One arginine stands out on a site made mostly of leucines and aromatic rings, its positive charge set amid oily side chains. The site belongs to a type 11 methyltransferase from the Parcubacteria group, possibly one domain of it, and the binder is a 91-residue miniprotein.

Target sequence: MNIYNNIKLANFNYDSYWQGRDFKIRNKLFEREVIFSDWIKDRSKVLDVAVGNSYLPVYLKEKKGCEVVVYDLVPKVIDEYKKHGITAEAKSIYDTAKETNIKYDYIVMSEILEHLPTPEDTIVQISKLTDYLVISIPNSAFYRFRLQLLFGRFFKQWVHHPSEHLRFWSHTDFLDWFSSLDLEVLKTEASNGLDIGPLKLFKYFPNLFGHQMCYLVKRK

Starting binder: HPASDLSDFDSPEDFAKAFIEFVKAGGLNNEMSEEDSEVLANWLQERLDAAEEEDDDDEKDLLALLAAMMLAEAEERGDPEAFRKYVEARQ

This is the structural model for those sequences.
């Protein structure tokens, strides 16, 4: 089946994606967001950059007493978070990198770094605004992606358009990348990986069995 | 050079069986507990048994590939000869 038959190959625009649809904040946490919520201490000051439709800001505010700010460029997203009493601002990750007067306990960047062609300076500048970064990326070395490549198909990590993803890392490469930027990884977890009952295979084989990798990070 | 190569076995099925016994013996990862090793080995064995019962050659091949990927990662971190030595000791 040709995966390009129903995709316009011109530039993709998230605003136009939502204009024909009712935007709704999700009503439960994704597995990675459960991990984030476990790492984020109660009553913390939290920024979620490029928040999309995540339930995490609502959960952190209502269940953990956090002071939560969200950034997104899509007006419908801004409007919906404001309805939940959450400070929402029309700012990009690049706008975030230029801020100098705000300090957070945690800044969440879930599934966003792979969308940037040159994220290095951006993440370093954002790290100066917070005690901790809470980050997730897709692991390009996950065993199902290796099988797709083995059979001659490039793996699909994008949701709406192939141009969404510009950077690709394995878990191992991403750790090296953090180290090259003088960022220290304090905790690593995987979501949506291969588990066998209580056995989390990523514990022993993180590069093979971690699907979406989650990192708690600080400046060295 | 190493006997850990999938091609050194008569079938993917035979490779998978040898790998499962290596896991049970605690050879795959020296940080893996006996309990975790048993869980992994039993899971692999159950899937292999189901594939044999249904005569599902595609599933047998996928299990062998999965085993080979786990072995390759274990060999990168540990003793690259451990599986080969284990298999040779059983012949």
């Amino acid at each position: 089946m040709n995966i390009y038959n129903n995709i316009k190959l011109a530039n993709f625009n998230y605003d136009s994606y939502w204009q024909g649809r009712d935007f709704k904040i999700r009503n439960k946490l994704f597995e990675r967001e459960v991990i984030f919520s476990d790492w984020i201490k109660d009553r913390s000051k939290v920024l979620d950059v490029a928040v999309g439709n995540s339930y995490l800001p609502v959960y952190l505010k209502e269940k953990k007493g956090c002071e939560v700010v969200v950034y997104d460029l899509v007006p419908k997203v801004i409007d919906e978070y404001k309805k939940h009493g959450i400070t929402a601002e029309a700012k990009s990750i690049y706008d975030t990198a230029k801020e100098t007067n705000i300090k957070y306990d945690y800044i969440v960047m879930s599934e966003i770094l792979e969308h940037l062609p040159t994220p290095e300076d951006t993440i370093v500048q954002i790290s100066k605004l917070t005690d901790y970064l809470v980050i997730s990326i897709p692991n390009s070395a996950f065993y199902r992606f290796r099988l797709q490549l083995l059979f001659g198909r490039f793996f699909k990590q994008w949701v709406h358009h192939p141009s969404e993803h510009l950077r690709f890392w394995s878990h191992t490469d991403f750790l090296d990348w953090f180290s090259s930027l003088d960022l220290e990884v304090l905790k690593t977890e995987a979501s949506n990986g291969l588990d066998i009952g209580p056995l989390k295979l990523f514990k022993y084989f993180p590069n093979l069995f971690g699907h979406q990798m989650c990192y708690l990070v600080k400046r060295k | 050079h190493p006997a850990s190569d999938l091609s050194d076995f008569d079938s993917p099925e035979d490779f998978a069986k040898a790998f499962i016994e290596f896991v049970k013996a605690g050879g795959l990862n020296n940080e893996m507990s006996e309990e975790d090793s048993e869980v992994l080995a039993n899971w692999l064995q159950e899937r292999l048994d189901a594939a044999e019962e249904e005569d599902d050659d595609d599933e047998k091949d996928l299990l062998a590939l999965l085993a080979a990927m786990m072995l390759a990662e274990a060999e990168e971190r540990g003793d690259p000869e451990a599986f080969r030595k284990y298999v040779e000791a059983r012949q």

Every structure and binding effect here is computed, and none is measured. The arginine is the target's Arg146; below, residues numbered above 100 are the target's, and the rest are the binder's. Each trial is compared with the working design, the best so far, which begins as the starting binder.

## Trial 1

Q: Would Asp36→Val + Ala74→Met tighten or loosen the grip on the target?

A: Neither, the prediction suggests. In helix 3, Asp36 lies against the target's Leu199 and Tyr204 and hydrogen-bonds to the tyrosine; valine keeps the packing but loses the bond. Met74 finds no lasting partner. New helix 4 contacts may offset the loss, and neither substitution is kept.

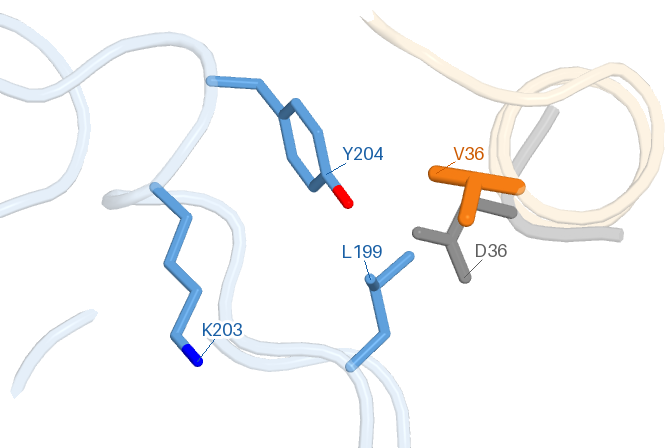
Asp36→Val beside Leu199, Lys203 and Tyr204, with the old side chain gray, the new one orange and target residues blue. Throughout, dashed lines are the polar contacts of just the one model drawn; some don't hold up in repeat predictions, and the text doesn't count them.

## Trial 2

Q: Should the Glu31→Arg + Leu66→Lys + Arg77→Met variant bind worse than the working design?

A: Yes, it is predicted to, and it has no reliable placement on the target. In helix 4, Leu66 rests on Phe209 and Arg77 hydrogen-bonds to the Tyr204 backbone, while Glu31 only grazes Tyr204. Putting a charge on an oily contact or removing that bond could each be costly. The working design stays.

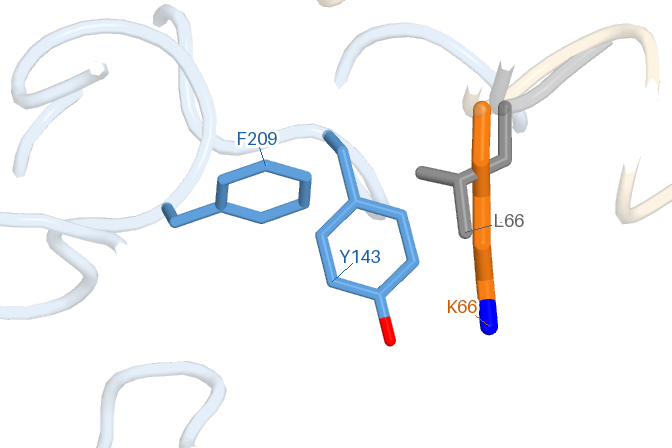
Leu66→Lys near the target's Tyr143 and Phe209.

## Trial 3

Q: Could Asp36→Arg + Val39→Ala + Leu65→Phe boost affinity?

A: No, predicted affinity falls, and the binding position becomes uncertain. Arginine reverses the charge beside Tyr204, alanine shortens the side chain covering Ile196 and Leu199, and phenylalanine adds bulk where Leu65 meets Leu150. Any of these might be responsible, and all are dropped.

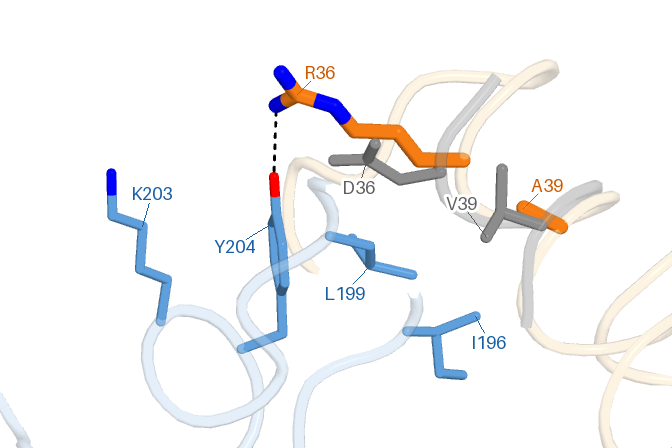
Asp36→Arg + Val39→Ala with the target's Ile196, Leu199, Lys203 and Tyr204.

## Trial 4

Q: Is it true that Leu28→Ala + Glu73→Leu + Arg77→Ala would impair recognition of the target?

A: True, predicted recognition is severely impaired, with no dependable model of the complex. Leu28 and Glu73 both touch Phe205, and Glu73 also forms a salt bridge with Arg146. The replacements can make neither that bridge nor Arg77's hydrogen bond, so the combined loss may be too much. None is kept.

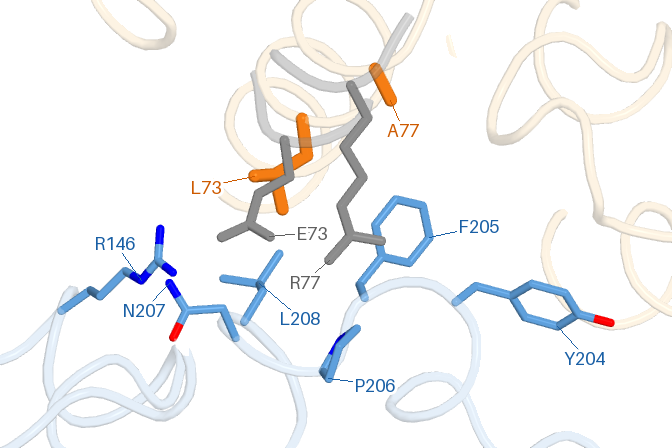
Glu73→Leu + Arg77→Ala near the target's Arg146 and Tyr204 through Leu208.

## Trial 5

Q: Does Met32→Ser + Trp43→Ser + Ala74→Tyr make the binder bind better?

A: No, it is expected to bind far worse, and its placement is unresolved. Met32, in a loop, covers Tyr204, and Trp43, in helix 3, covers Ile196. Small polar serines probably leave those surfaces bare, while tyrosine may crowd the spot where Ala74 brushes Phe205. The variant is discarded.

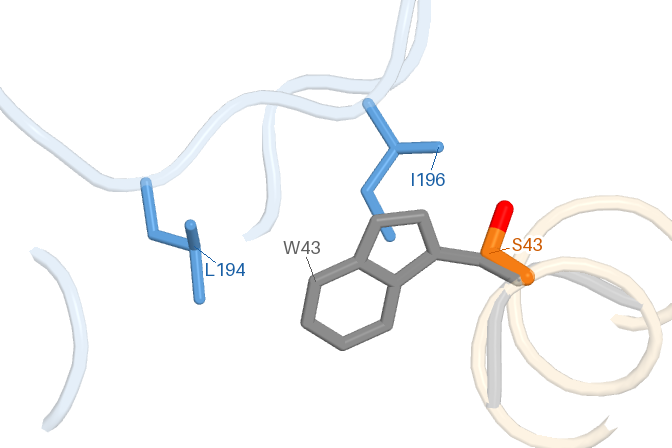
Trp43→Ser near the target's Leu194 and Ile196, with the variant laid onto the earlier design's pose.

## Trial 6

Q: Does Glu31→Asn + Met69→Gln weaken binding?

A: No, predicted binding looks unaffected. Met69, in helix 4, nestles against Arg146, Leu147 and Leu208; glutamine keeps Leu208, gives up Leu147 and hydrogen-bonds to Arg146. Asn31 stays peripheral. Glu73 loses its salt bridge but gains a bond to the Asn207 backbone, so the exchanges may cancel. The working design is unchanged.

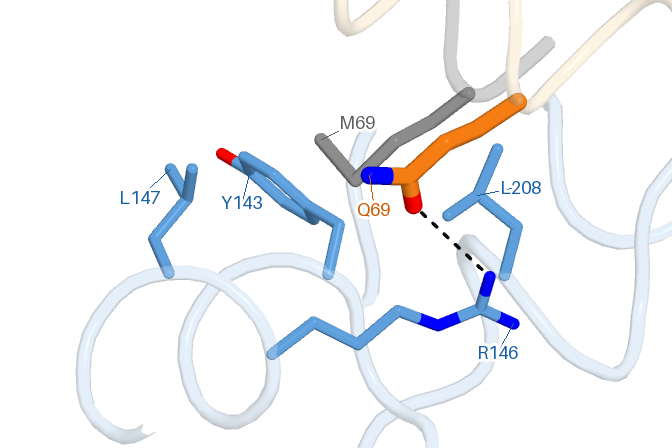
Met69→Gln among the target's Tyr143, Arg146, Leu147 and Leu208.

## Trial 7

Q: Would Glu31→Arg + Leu62→Ile + Leu65→Val tighten or loosen the grip?

A: Likely neither, as modelled. Arg31 reaches from its loop to Tyr204 and Phe205 and bonds to the Tyr204 backbone. Val65 still meets Leu150, and Ile62 loses a faint touch on Leu147. Elsewhere Leu28, Leu40 and Met69 each lose a contact, perhaps offsetting the gains. Nothing carries forward.

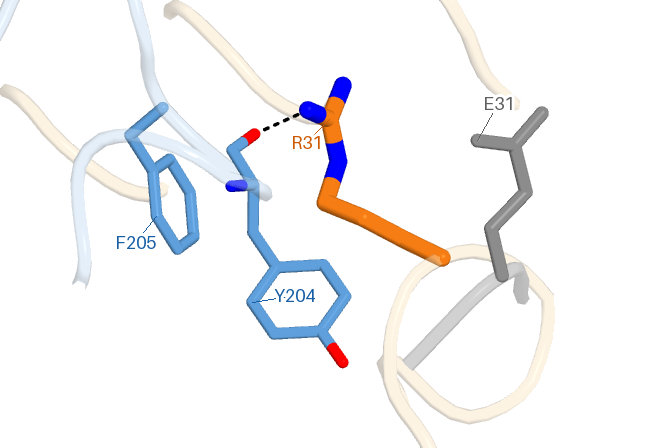
Glu31→Arg beside the target's Tyr204 and Phe205.

## Trial 8

Q: In choosing designs to keep, should we expect Met32→Leu + Glu73→Val + Arg77→Val to bind worse than the working design?

A: Yes, far worse in the prediction, which settles on no trustworthy arrangement. Leucine keeps position 32 oily, but valines cannot reproduce the polar contacts of Glu73 and Arg77, and they suit helices poorly. As in trial 4, those two change together, so their roles remain entangled. The variant is set aside.

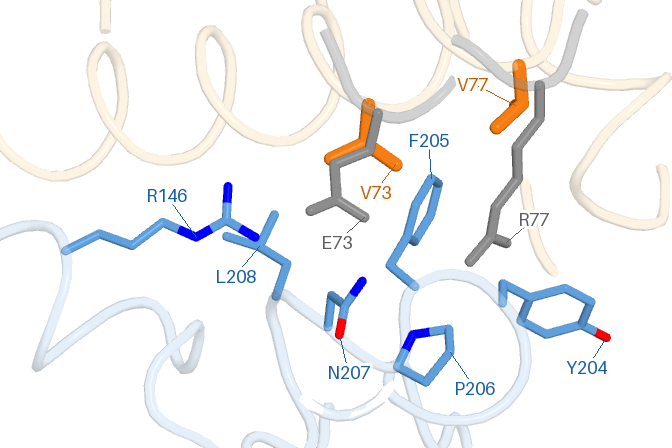
Glu73→Val + Arg77→Val near the target's Arg146 and Tyr204 through Leu208.

## Trial 9

Q: Could Asn29→Val + Met70→Asp raise affinity?

A: No, computed affinity drops sharply, and no convincing complex emerges. Met70, in helix 4, sits on Leu208 and Phe209, where a short, charged aspartate would be costly to bury. That is the likelier cause, though replacing Asn29, which only skims Tyr204, could disturb its loop. Both are dropped.

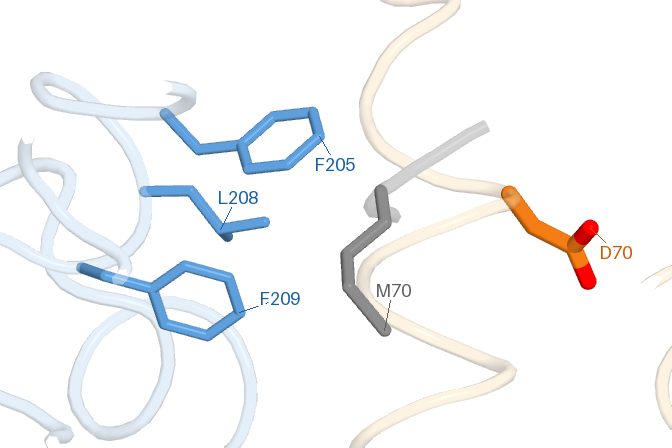
Met70→Asp by the target's Phe205, Leu208 and Phe209, with the variant overlaid on the earlier design's pose.

## Trial 10

Q: Glu31→Asp + Met69→Trp would impair recognition of the target. True?

A: Not true; predicted recognition improves greatly. Trp69 keeps methionine's contacts with Arg146, Leu147 and Leu208 and adds Tyr143. Its broad ring plausibly suits both the oily neighbours and the arginine's flat, charged tip.

Asp31 hardly meets Tyr204, but nearby Asn30 now lies against that residue and bonds to its backbone, so tryptophan cannot take sole credit. The gain comes despite losing Glu73's salt bridge and the contacts with Leu150 and Leu201. This variant becomes the working design.

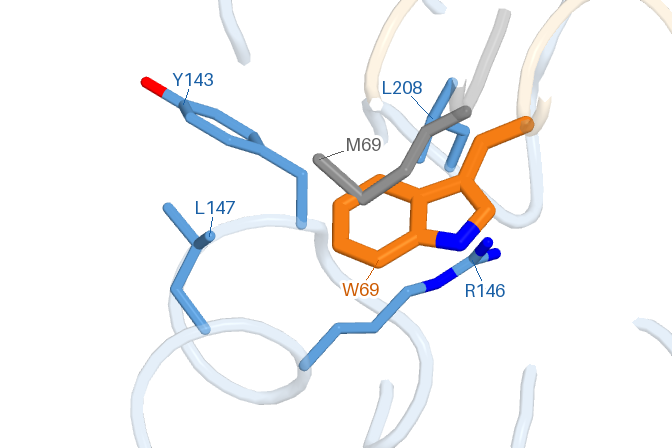
Met69→Trp among the target's Tyr143, Arg146, Leu147 and Leu208.

## Trial 11

Q: Does Val39→Ile + Met70→Ser + Glu73→Asp improve binding?

A: No, modelled binding is much weaker. Met70 in the working design spans Phe205, Leu208 and Phe209, whereas serine reaches only Phe205. Asp73 keeps glutamate's bonds to the Asn207 and Leu208 backbone but packs less, and Ile39 keeps valine's partners. Lost oily contact at position 70 seems the best explanation. None is retained.

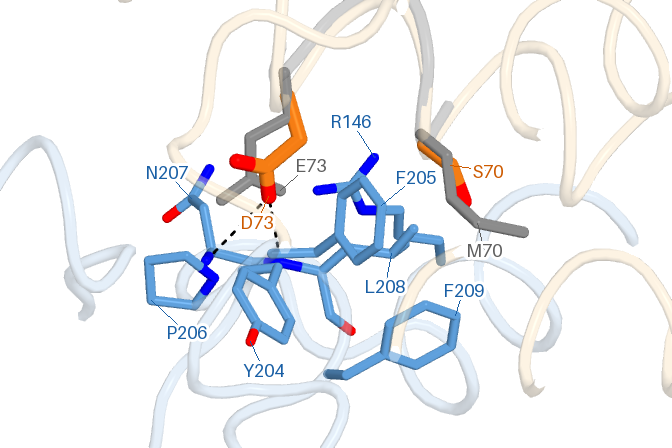
Met70→Ser + Glu73→Asp near the target's Arg146 and Tyr204 through Phe209.

## Trial 12

Q: Does Ser33→Asp + Trp69→Gln + Glu73→Arg weaken binding?

A: Yes, predicted binding weakens greatly, and the binder's position is in doubt. Ser33 is marginal to the interface. Glutamine, tolerated earlier in place of methionine, now removes the ring that reaches Tyr143. Arg73 cannot accept hydrogen bonds as glutamate does, and Arg146 may repel it. The working design stands.

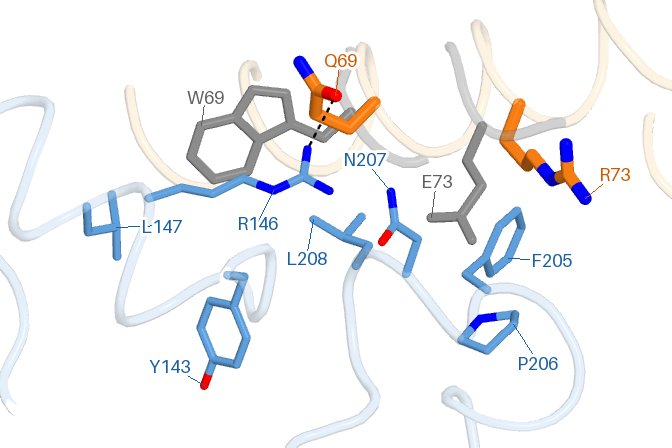
Trp69→Gln + Glu73→Arg near the target's Tyr143, Arg146, Leu147 and Phe205 through Leu208.

## Trial 13

Q: Would Asp31→Leu + Ala67→Met tighten or loosen the grip?

A: Loosen it, according to the prediction. Position 31 has only glancing contact before and after, and position 67 has no steady contact. However, Asn30 lets go of Tyr204 and Leu28 of Phe205, which suggests an indirect effect on the binder's loop. Neither substitution stays.

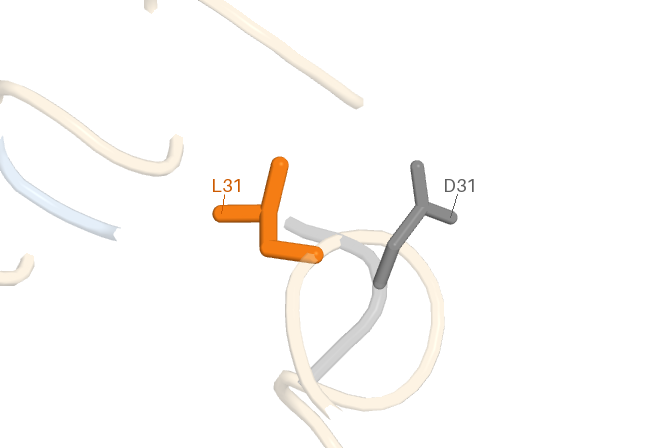
Asp31→Leu, with no target residue close enough to be drawn.

## Trial 14

Q: Should the Trp69→Leu + Glu73→Trp variant bind worse than the working design?

A: Yes, it is expected to bind far worse, with no credible placement. Leucine offers less surface to the patch around Tyr143 and Arg146, and a bulky ring at 73 cannot stand in for glutamate's hydrogen bonds to the backbone. Either could account for the result, and both are rejected.

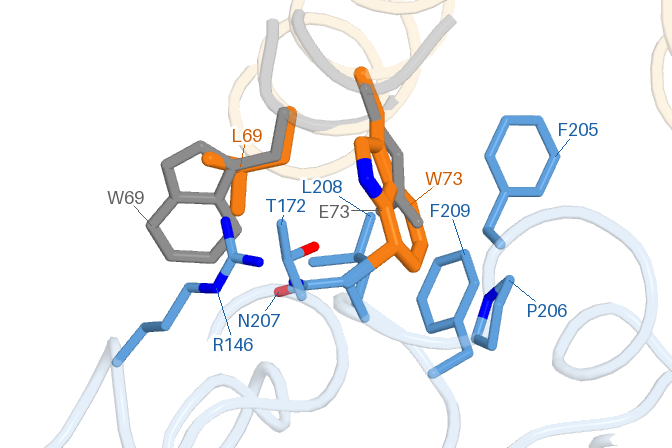
Trp69→Leu + Glu73→Trp near the target's Arg146, Thr172 and Phe205 through Phe209.

## Trial 15

Q: Could Met32→Gln + Asp36→Leu boost affinity?

A: No, the computation points to lower affinity. Gln32 loses methionine's hold on Tyr204 and Phe205. Leu36 still touches Tyr204 but loses the hydrogen bond and Leu199, and Leu28 and Asn30 also disengage. Since trial 1 tolerates losing that bond, the lost packing may matter more. The pair is not kept.

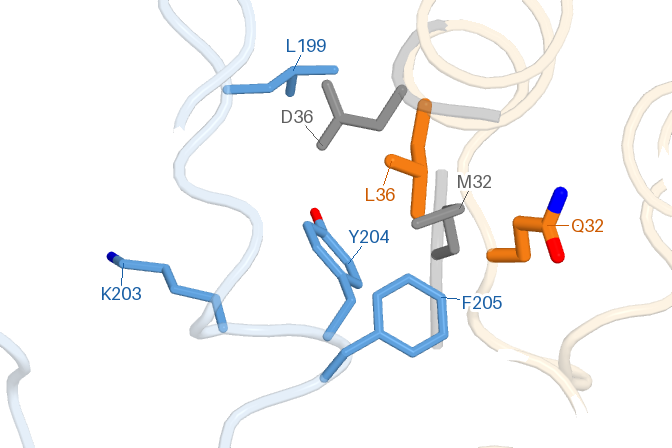
Met32→Gln + Asp36→Leu near the target's Leu199, Lys203, Tyr204 and Phe205.

## Trial 16

Q: Is it true that Asp5→Tyr + Asp61→Phe + Leu62→Ile would impair recognition?

A: Not true; recognition is predicted to improve. Positions 5, in helix 1, and 61, in helix 4, have no steady target contact before or after, and Ile62 touches Leu147 less than leucine does. The contacts do not explain the gain. All three pass into the working design.

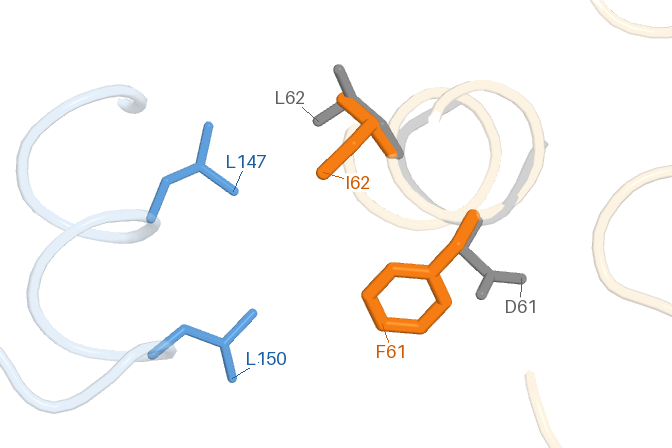
Asp61→Phe + Leu62→Ile near the target's Leu147 and Leu150.

## Trial 17

Q: Does Val39→Ile + Lys85→Arg make the binder bind better?

A: No, predicted binding stays about the same. Ile39 adds Pro198 to its contacts with Ile196 and Leu199, while Asn30 loses its bond to Tyr204. Position 85, in helix 5, stays out of the interface. This tolerance suggests that Ile39 is not the problem in trial 11. The working design is unchanged.

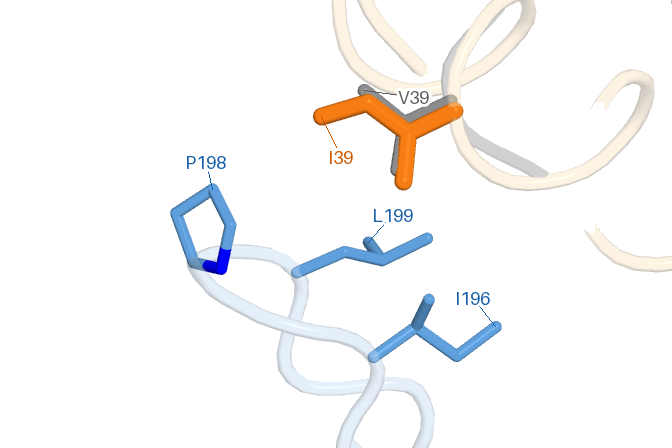
Val39→Ile beside the target's Ile196, Pro198 and Leu199.

## What the target wants

The best design overall comes from trial 16 and carries Asp5→Tyr + Glu31→Asp + Asp61→Phe + Leu62→Ile + Met69→Trp. It is predicted to bind far better than the starting binder, with a confidently modelled interface.

Final binder: HPASYLSDFDSPEDFAKAFIEFVKAGGLNNDMSEEDSEVLANWLQERLDAAEEEDDDDEKFILALLAAWMLAEAEERGDPEAFRKYVEARQ

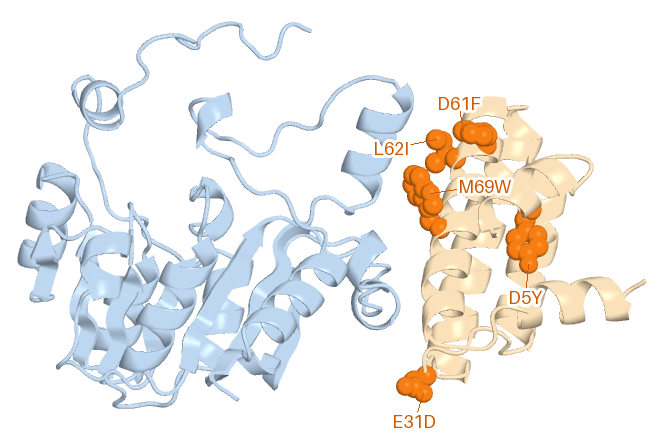
The final complex, with the target pale blue, the binder pale orange and side chains that differ from the start as orange spheres.

Every trial combines substitutions, so preferences at single positions are inferences. The predictions favor a helix 4 with tryptophan at 69 against Tyr143, Arg146, Leu147 and Leu208, a long oily residue such as Met70 across Phe205, Leu208 and Phe209, and Leu66 on Tyr143 and Phe209. They also favor keeping Glu73, which bonds to the Asn207 and Leu208 backbone; its salt bridge to Arg146 appears dispensable.

Along the target's Ile196 to Phe205 stretch, they favor hydrophobic cover from Leu28, Met32, Leu40, Trp43 and valine or isoleucine at 39, with Asn30 and Asp36 supplying hydrogen bonds to Tyr204. They argue against small polar or charged residues on the oily contacts, especially at 70, and against replacing Glu73 or Trp69 in the final design, since every variant that gives up Glu73 or an established Trp69 is predicted to bind far worse.